We start with an antibody Fv sitting against a GIY-YIG nuclease family protein from Flavobacterium. Every structure and outcome here is computed, and nothing has been measured.

Here is the target: MQFCYLYIFTNVARTYLYIGATDDLTQKLEEHKLIACSSFSKEIHATHLIYFETFSKLSLAESRVAEIKKWKESQKWRLIMRANPCLSELLWLDSETTAA

And here is the starting design, numbered sequentially along each chain: VH: EVQLVESGGGLVQPGGSLRLSCAASGFTFSDDIIHWVRQAPGKGLEWVASIFLRDGGTYYADSVKGRFTISADTSKNTAYLQMNSLRAEDTAVYYCARLTIDRDDLTITDYWGQGTLVTVSS VL: DIQMTQSPSSLSASVGDRVTITCRASQSIYNNLAWYQQKPGKAPKLLIYSTSRLQSGVPSRFSGSRSGTDFTLTISSLQPEDFATYYCQQRRSTTSTFGQGTKVEIK

Predicted structure:
Amino acid sequence: MQFCYLYIFTNVARTYLYIGATDDLTQKLEEHKLIACSSFSKEIHATHLIYFETFSKLSLAESRVAEIKKWKESQKWRLIMRANPCLSELLWLDSETTAA
Amino acid sequence: EVQLVESGGGLVQPGGSLRLSCAASGFTFSDDIIHWVRQAPGKGLEWVASIFLRDGGTYYADSVKGRFTISADTSKNTAYLQMNSLRAEDTAVYYCARLTIDRDDLTITDYWGQGTLVTVSS
Amino acid sequence: DIQMTQSPSSLSASVGDRVTITCRASQSIYNNLAWYQQKPGKAPKLLIYSTSRLQSGVPSRFSGSRSGTDFTLTISSLQPEDFATYYCQQRRSTTSTFGQGTKVEIK
């Protein structure tokens, strides 16, 4: 039982949206953070996850990405802020180790 | 608080049909998965079927494919398991469970009902 | 399908013992593993999700870890209320699967 995702990353200033689809959100987050750390040609570092939707198939997530990419920028921001009004970075917690 | 209540279990003859319901309350998003998990008497847990609430996608264990249908009615906050062509090996307690993702920290949690007994006996 | 091989099938231990239960996935599931506790006549209760994250209200004596495709549930100091059957569940594939279960009995 695997979640597929539409995800939206933004930069620190919250001025740019990167919209994509994946079947492994943790890997995608690490890829974006690695690109930001080792970038040599990119001006915008969209490393902050601020929104996601879940799907049963990757193709459905891809279709949703295509739909949202057609929207006006204000509609994209409205979608995000309805679920995440503070535009807070959503943390991907893969594991927690406690010294107990 | 999230609560799940299963209903519709009972005694049925082999080849018969039964429809289970899972009524939910207290959820906040439509991005969740609802699944049915069964447990035969004295046995372990067996996943049966799942439905993704956002897109209606469904998945089934091989042991029930073609005989069982999972569905959901989001307006009634209820999921269903239609069980057809029942066999003795379908005898189990059937649990409904809801898998959700916390949108603030991406943690995945689930909630379980108390189960409903299905007995398939001639 | 991803098979989960859980061991042991049962064990007996004394209060205060350290108990370990292992699940091995037939292929990589990354950290998509959950541990459940089930007491007789009750629904399963989620203890640990994403390999090592404790669910709210779960005592800190429970912990989870991973080495490759091998996953371990540890109870650092077994208590009388920990008598139960424990299951792992993989959450990676579209056909979610459980381990066979481990019955923990208190001596």

The heavy chain makes most of the contacts. It surrounds target M1 and F3, lays CDR-H2 along target E53 to S56, and extends CDR-H3 over target Y5, F52 and L90 to W92. The light chain touches target M1 and L93. Each candidate is built from and compared with the best design so far, which we call the reference.

The first candidate is heavy-chain I108->V + light-chain S50->T. The isoleucine rests on target F3, while the serine has no steady partner. Predicted affinity is essentially unchanged, so we keep the reference. The candidate's pose is too uncertain to explain why.

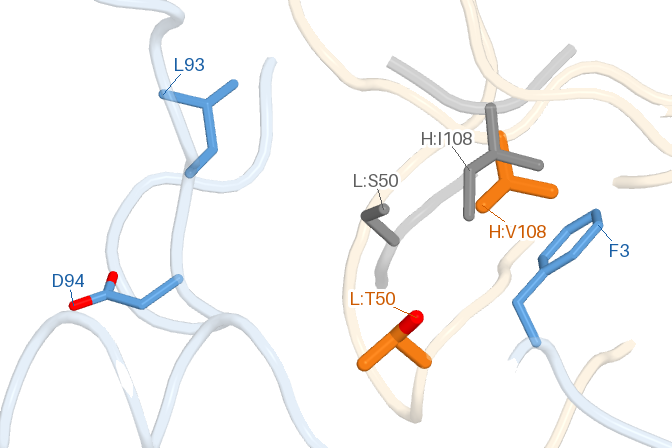
Heavy-chain I108->V + light-chain S50->T near target F3, L93 and D94, with old side chains gray, new ones orange and target residues blue. In every panel, a dashed line is a polar contact in that particular model; the description keeps to bonds found in a majority of the models.

Next is heavy-chain D31->T + Y59->F. The aspartate grazes target F3 and T54, and the tyrosine hydrogen-bonds to the backbone of target S56. The pair is predicted to impair binding. No reliable pose emerges, but losing the tyrosine hydroxyl may contribute.

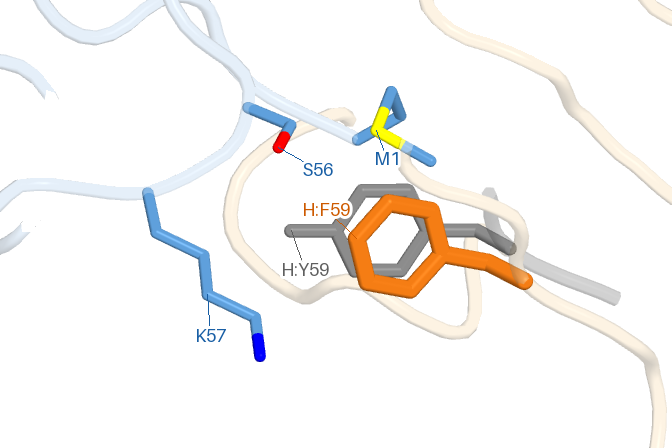
Heavy-chain Y59->F near target M1, S56 and K57.

Now consider heavy-chain I33->A + G57->E, where the isoleucine lies against target M1 and F3 and the glycine brushes target S56. Predicted affinity increases greatly, and this becomes the reference. Alanine keeps the F3 contact, and glutamate reaches target L60. A smaller residue may let the target's N-terminus settle better, though neither substitution is tested alone.

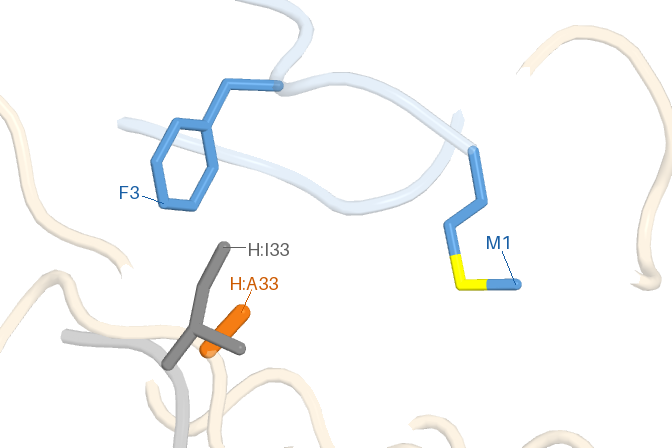
Heavy-chain I33->A beside target M1 and F3.

We move to heavy-chain D31->K + light-chain S50->A. In the new reference, these residues hydrogen-bond to target T54 and Q2, respectively. Predicted affinity decreases. Lysine holds T54 only through its own backbone, and alanine has no steady contact, so the lost hydrogen bonds are a plausible cause.

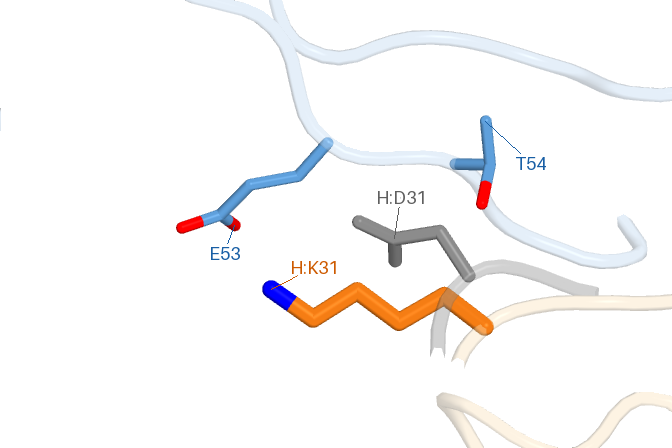
Heavy-chain D31->K near target E53 and T54.

In heavy-chain D55->E + E57->T + T100->I, the original aspartate hydrogen-bonds to target S56, both acidic residues touch target L60, and the original threonine skims target F3. This is predicted to impair binding severely. We get no dependable pose, but a longer side chain at 55 might misalign those bonds.

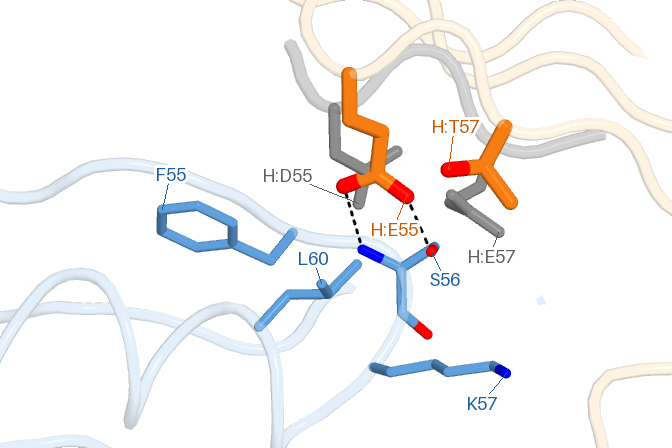
Heavy-chain D55->E + E57->T near target F55, S56, K57 and L60.

Heavy-chain D55->I + D104->V + light-chain R53->W replaces that same S56 partner, an aspartate grazing target L90 and L91, and an arginine that salt-bridges target D24 and touches T26. Predicted affinity decreases sharply, and the placement is uncertain. Hydrophobic replacements probably forfeit the polar pairings.

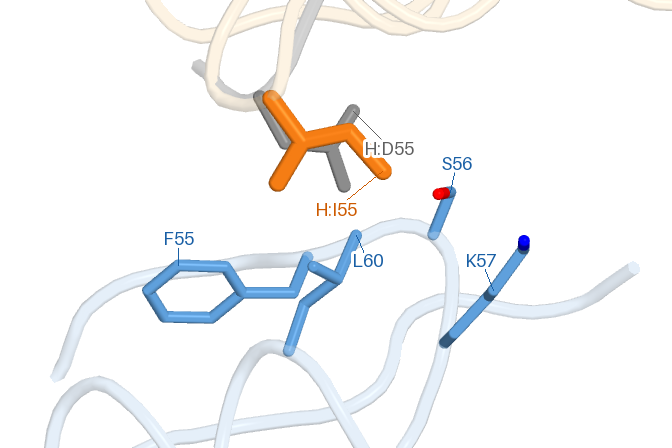
Heavy-chain D55->I, overlaid on the reference pose, near target F55, S56, K57 and L60.

Take heavy-chain A33->Y + F52->I + Y59->S. The alanine touches target F3, the phenylalanine meets target M1, F3 and S56, and the tyrosine hydrogen-bonds to S56. The combination is predicted to impair binding. The new tyrosine bonds to the backbone of target Q2, but isoleucine loses M1 and serine loses steady contact altogether. Those losses may outweigh the gain.

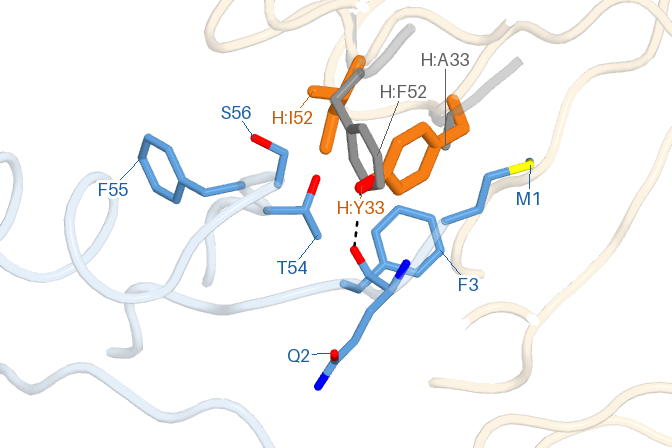
Heavy-chain A33->Y + F52->I among target M1 to F3 and T54 to S56.

With heavy-chain D31->I + R103->W, we change the hydrogen-bond partner of target T54 and an arginine lying on target F52. Predicted affinity decreases. Tryptophan spreads across target Y51, F52, A83 and L90, while isoleucine only brushes T54. The added surface apparently cannot make up for the missing hydrogen bonds.

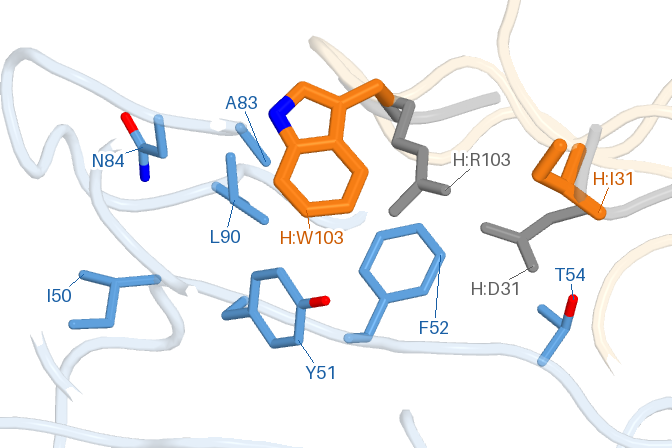
Heavy-chain D31->I + R103->W near target Y51, F52, T54, A83 and L90.

Then comes heavy-chain R54->F + L106->N. The arginine salt-bridges target E53, and the leucine nestles among target L25, F52 and L91. We see a large decrease in predicted affinity, without a trustworthy pose. Breaking the charge pair and putting an amide in a greasy patch could both be costly.

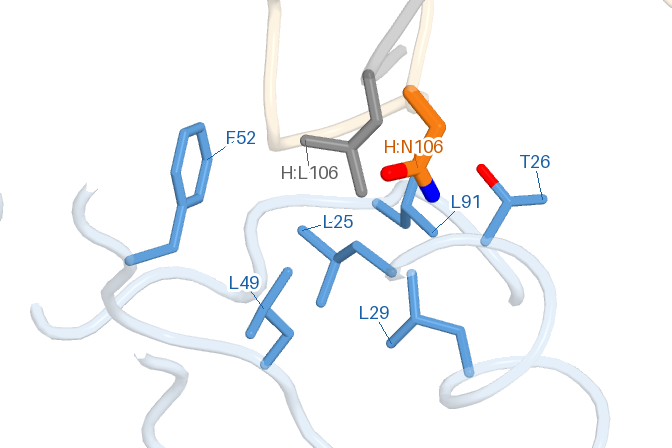
Heavy-chain L106->N, overlaid on the reference pose, near target L25, L49, F52 and L91.

Heavy-chain T100->L + I101->Y alters neighbors, the first skimming target F3 and the second resting on target Y5 and F52. It is predicted to impair binding greatly. Crowding is possible, but the pose is unresolved and offers no explanation.

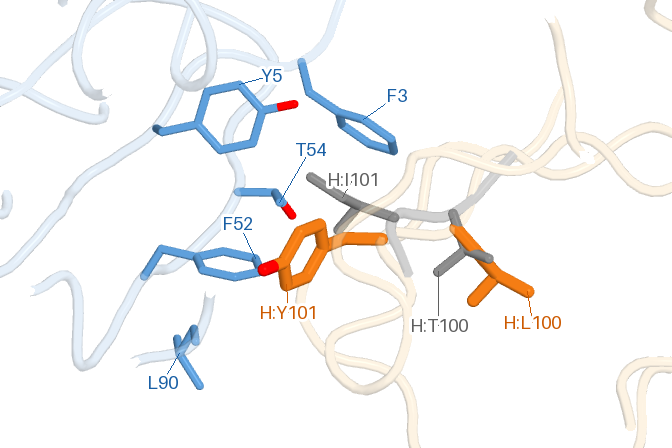
Heavy-chain T100->L + I101->Y, overlaid on the reference pose, near target F3, Y5 and F52.

Our next candidate is heavy-chain F52->L + D104->Q + light-chain N31->R. The phenylalanine contacts target M1, F3 and S56, the aspartate grazes target L90 and L91, and the asparagine grazes target Q2. Predicted affinity decreases steeply. Without a reliable structure, we can only suspect the lost aromatic ring.

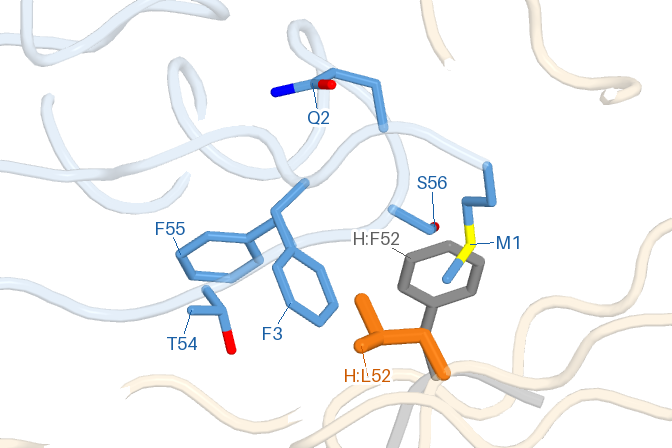
Heavy-chain F52->L near target M1, Q2, F3 and S56.

Heavy-chain R54->I + I101->L revisits the salt bridge to target E53 and the contact with target Y5 and F52. The pair is predicted to impair binding strongly. Its geometry is uncertain, though isoleucine cannot supply the positive charge, which may matter.

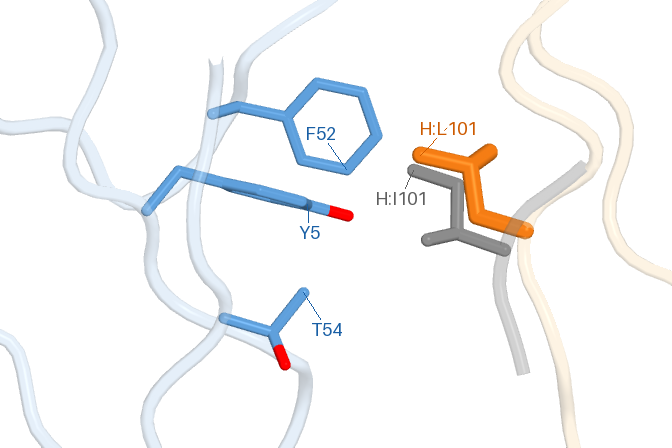
Heavy-chain I101->L, overlaid on the reference pose, near target Y5, F52 and T54.

Now we have heavy-chain D31->N + light-chain S93->R. The aspartate hydrogen-bonds to target T54, and the serine pairs backbone to backbone with target M1. Predicted affinity increases, and we carry both forward. Asparagine adds a bond to the T54 backbone and touches target F52 and E53, while arginine only skims M1. An amide can donate as well as accept hydrogen bonds, which probably suits this strand, although its effect is not isolated.

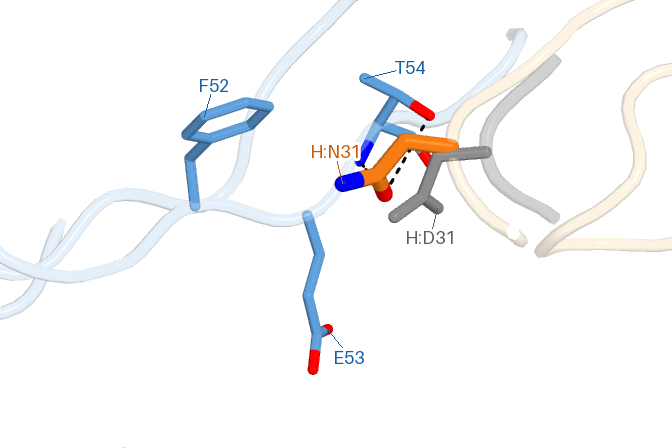
Heavy-chain D31->N along target F52, E53 and T54.

In heavy-chain S30->D + E57->G + light-chain R92->Y, the serine brushes target T54, the glutamate rests on target L60, and the arginine has no steady partner. This is predicted to improve binding and becomes the reference. The new residues merely graze the target, aspartate at T54, glycine at S56 and tyrosine at M1 and Q2. Heavy-chain Y59 regains its bond to the target S56 backbone, so restoring glycine may relax CDR-H2. The earlier glutamate appears dispensable.

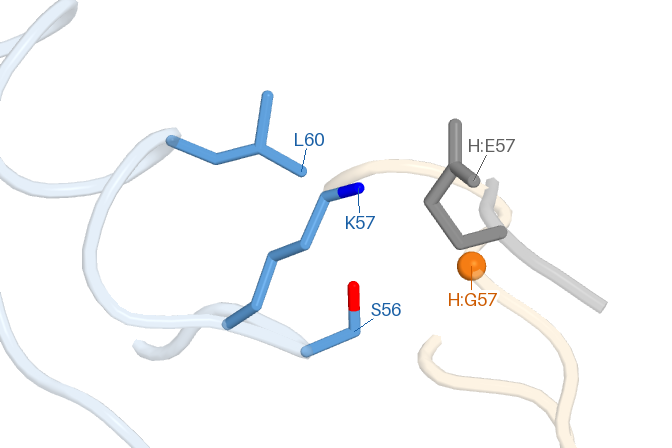
Heavy-chain E57->G near target S56, K57 and L60.

Consider heavy-chain F29->S + I101->W. The phenylalanine makes no lasting target contact, and the isoleucine now touches target F3, Y5 and F52. Predicted affinity increases, so both substitutions stay. Tryptophan keeps those partners and adds target T54, while serine remains unengaged. The broad indole plausibly fits this aromatic patch, but the serine could help indirectly.

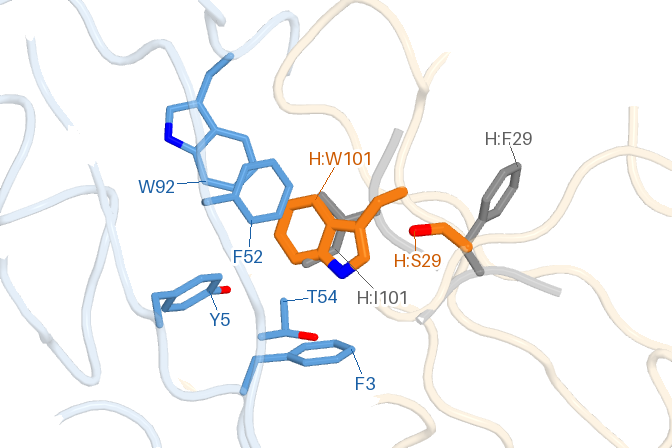
Heavy-chain F29->S + I101->W with target F3, Y5, F52, T54 and W92.

Heavy-chain R54->I + L106->I changes the partner of target E53 and a leucine now surrounded by target L25, L49, F52, L91 and W92. Predicted affinity decreases greatly, with no credible pose. The lost salt bridge is again a suspect, and isoleucine's different branching may also fit poorly.

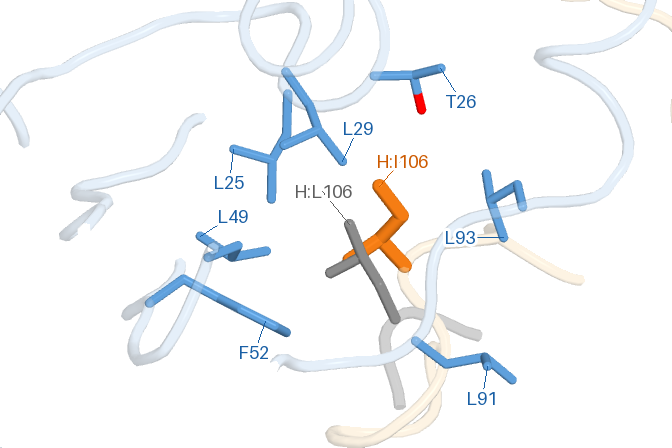
Heavy-chain L106->I near target L25, L49, F52 and L91.

The best design therefore carries heavy-chain F29->S + S30->D + D31->N + I33->A + I101->W and light-chain R92->Y + S93->R. Its interface is confidently modelled, and its predicted affinity is far above where we began.

Here is its sequence: VH: EVQLVESGGGLVQPGGSLRLSCAASGFTSDNDAIHWVRQAPGKGLEWVASIFLRDGGTYYADSVKGRFTISADTSKNTAYLQMNSLRAEDTAVYYCARLTWDRDDLTITDYWGQGTLVTVSS VL: DIQMTQSPSSLSASVGDRVTITCRASQSIYNNLAWYQQKPGKAPKLLIYSTSRLQSGVPSRFSGSRSGTDFTLTISSLQPEDFATYYCQQRYRTTSTFGQGTKVEIK

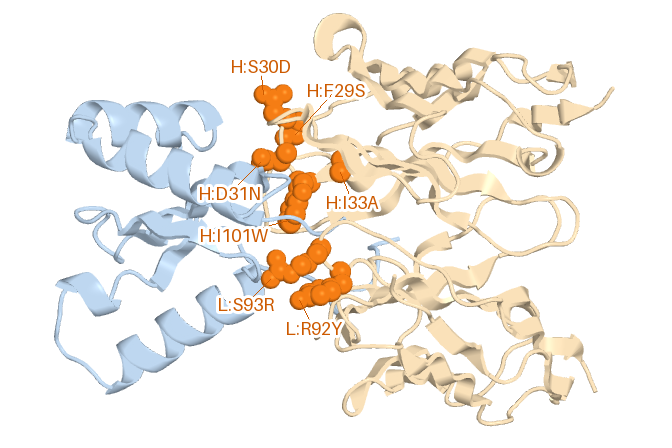
The whole final complex, with the target pale blue, the binder pale orange and side chains that differ from the start as orange spheres.

So what does this target want? Because substitutions came in groups, each preference is an inference. Along target F52 to S56, the predictions favor well-matched polar partners on the heavy chain: an amide at 31, arginine at 54 for target E53, and aspartate at 55 and tyrosine at 59 for target S56. For the hydrophobic surfaces, they favor a small heavy-chain residue at 33, phenylalanine at 52, tryptophan at 101 and leucine at 106, while the light-chain CDR-L3 backbone holds target M1 and Q2. They argue against trading hydrogen bonds or the E53 salt bridge for hydrophobic bulk, and against assuming that similar side chains are interchangeable at heavy-chain 52, 55, 101 or 106.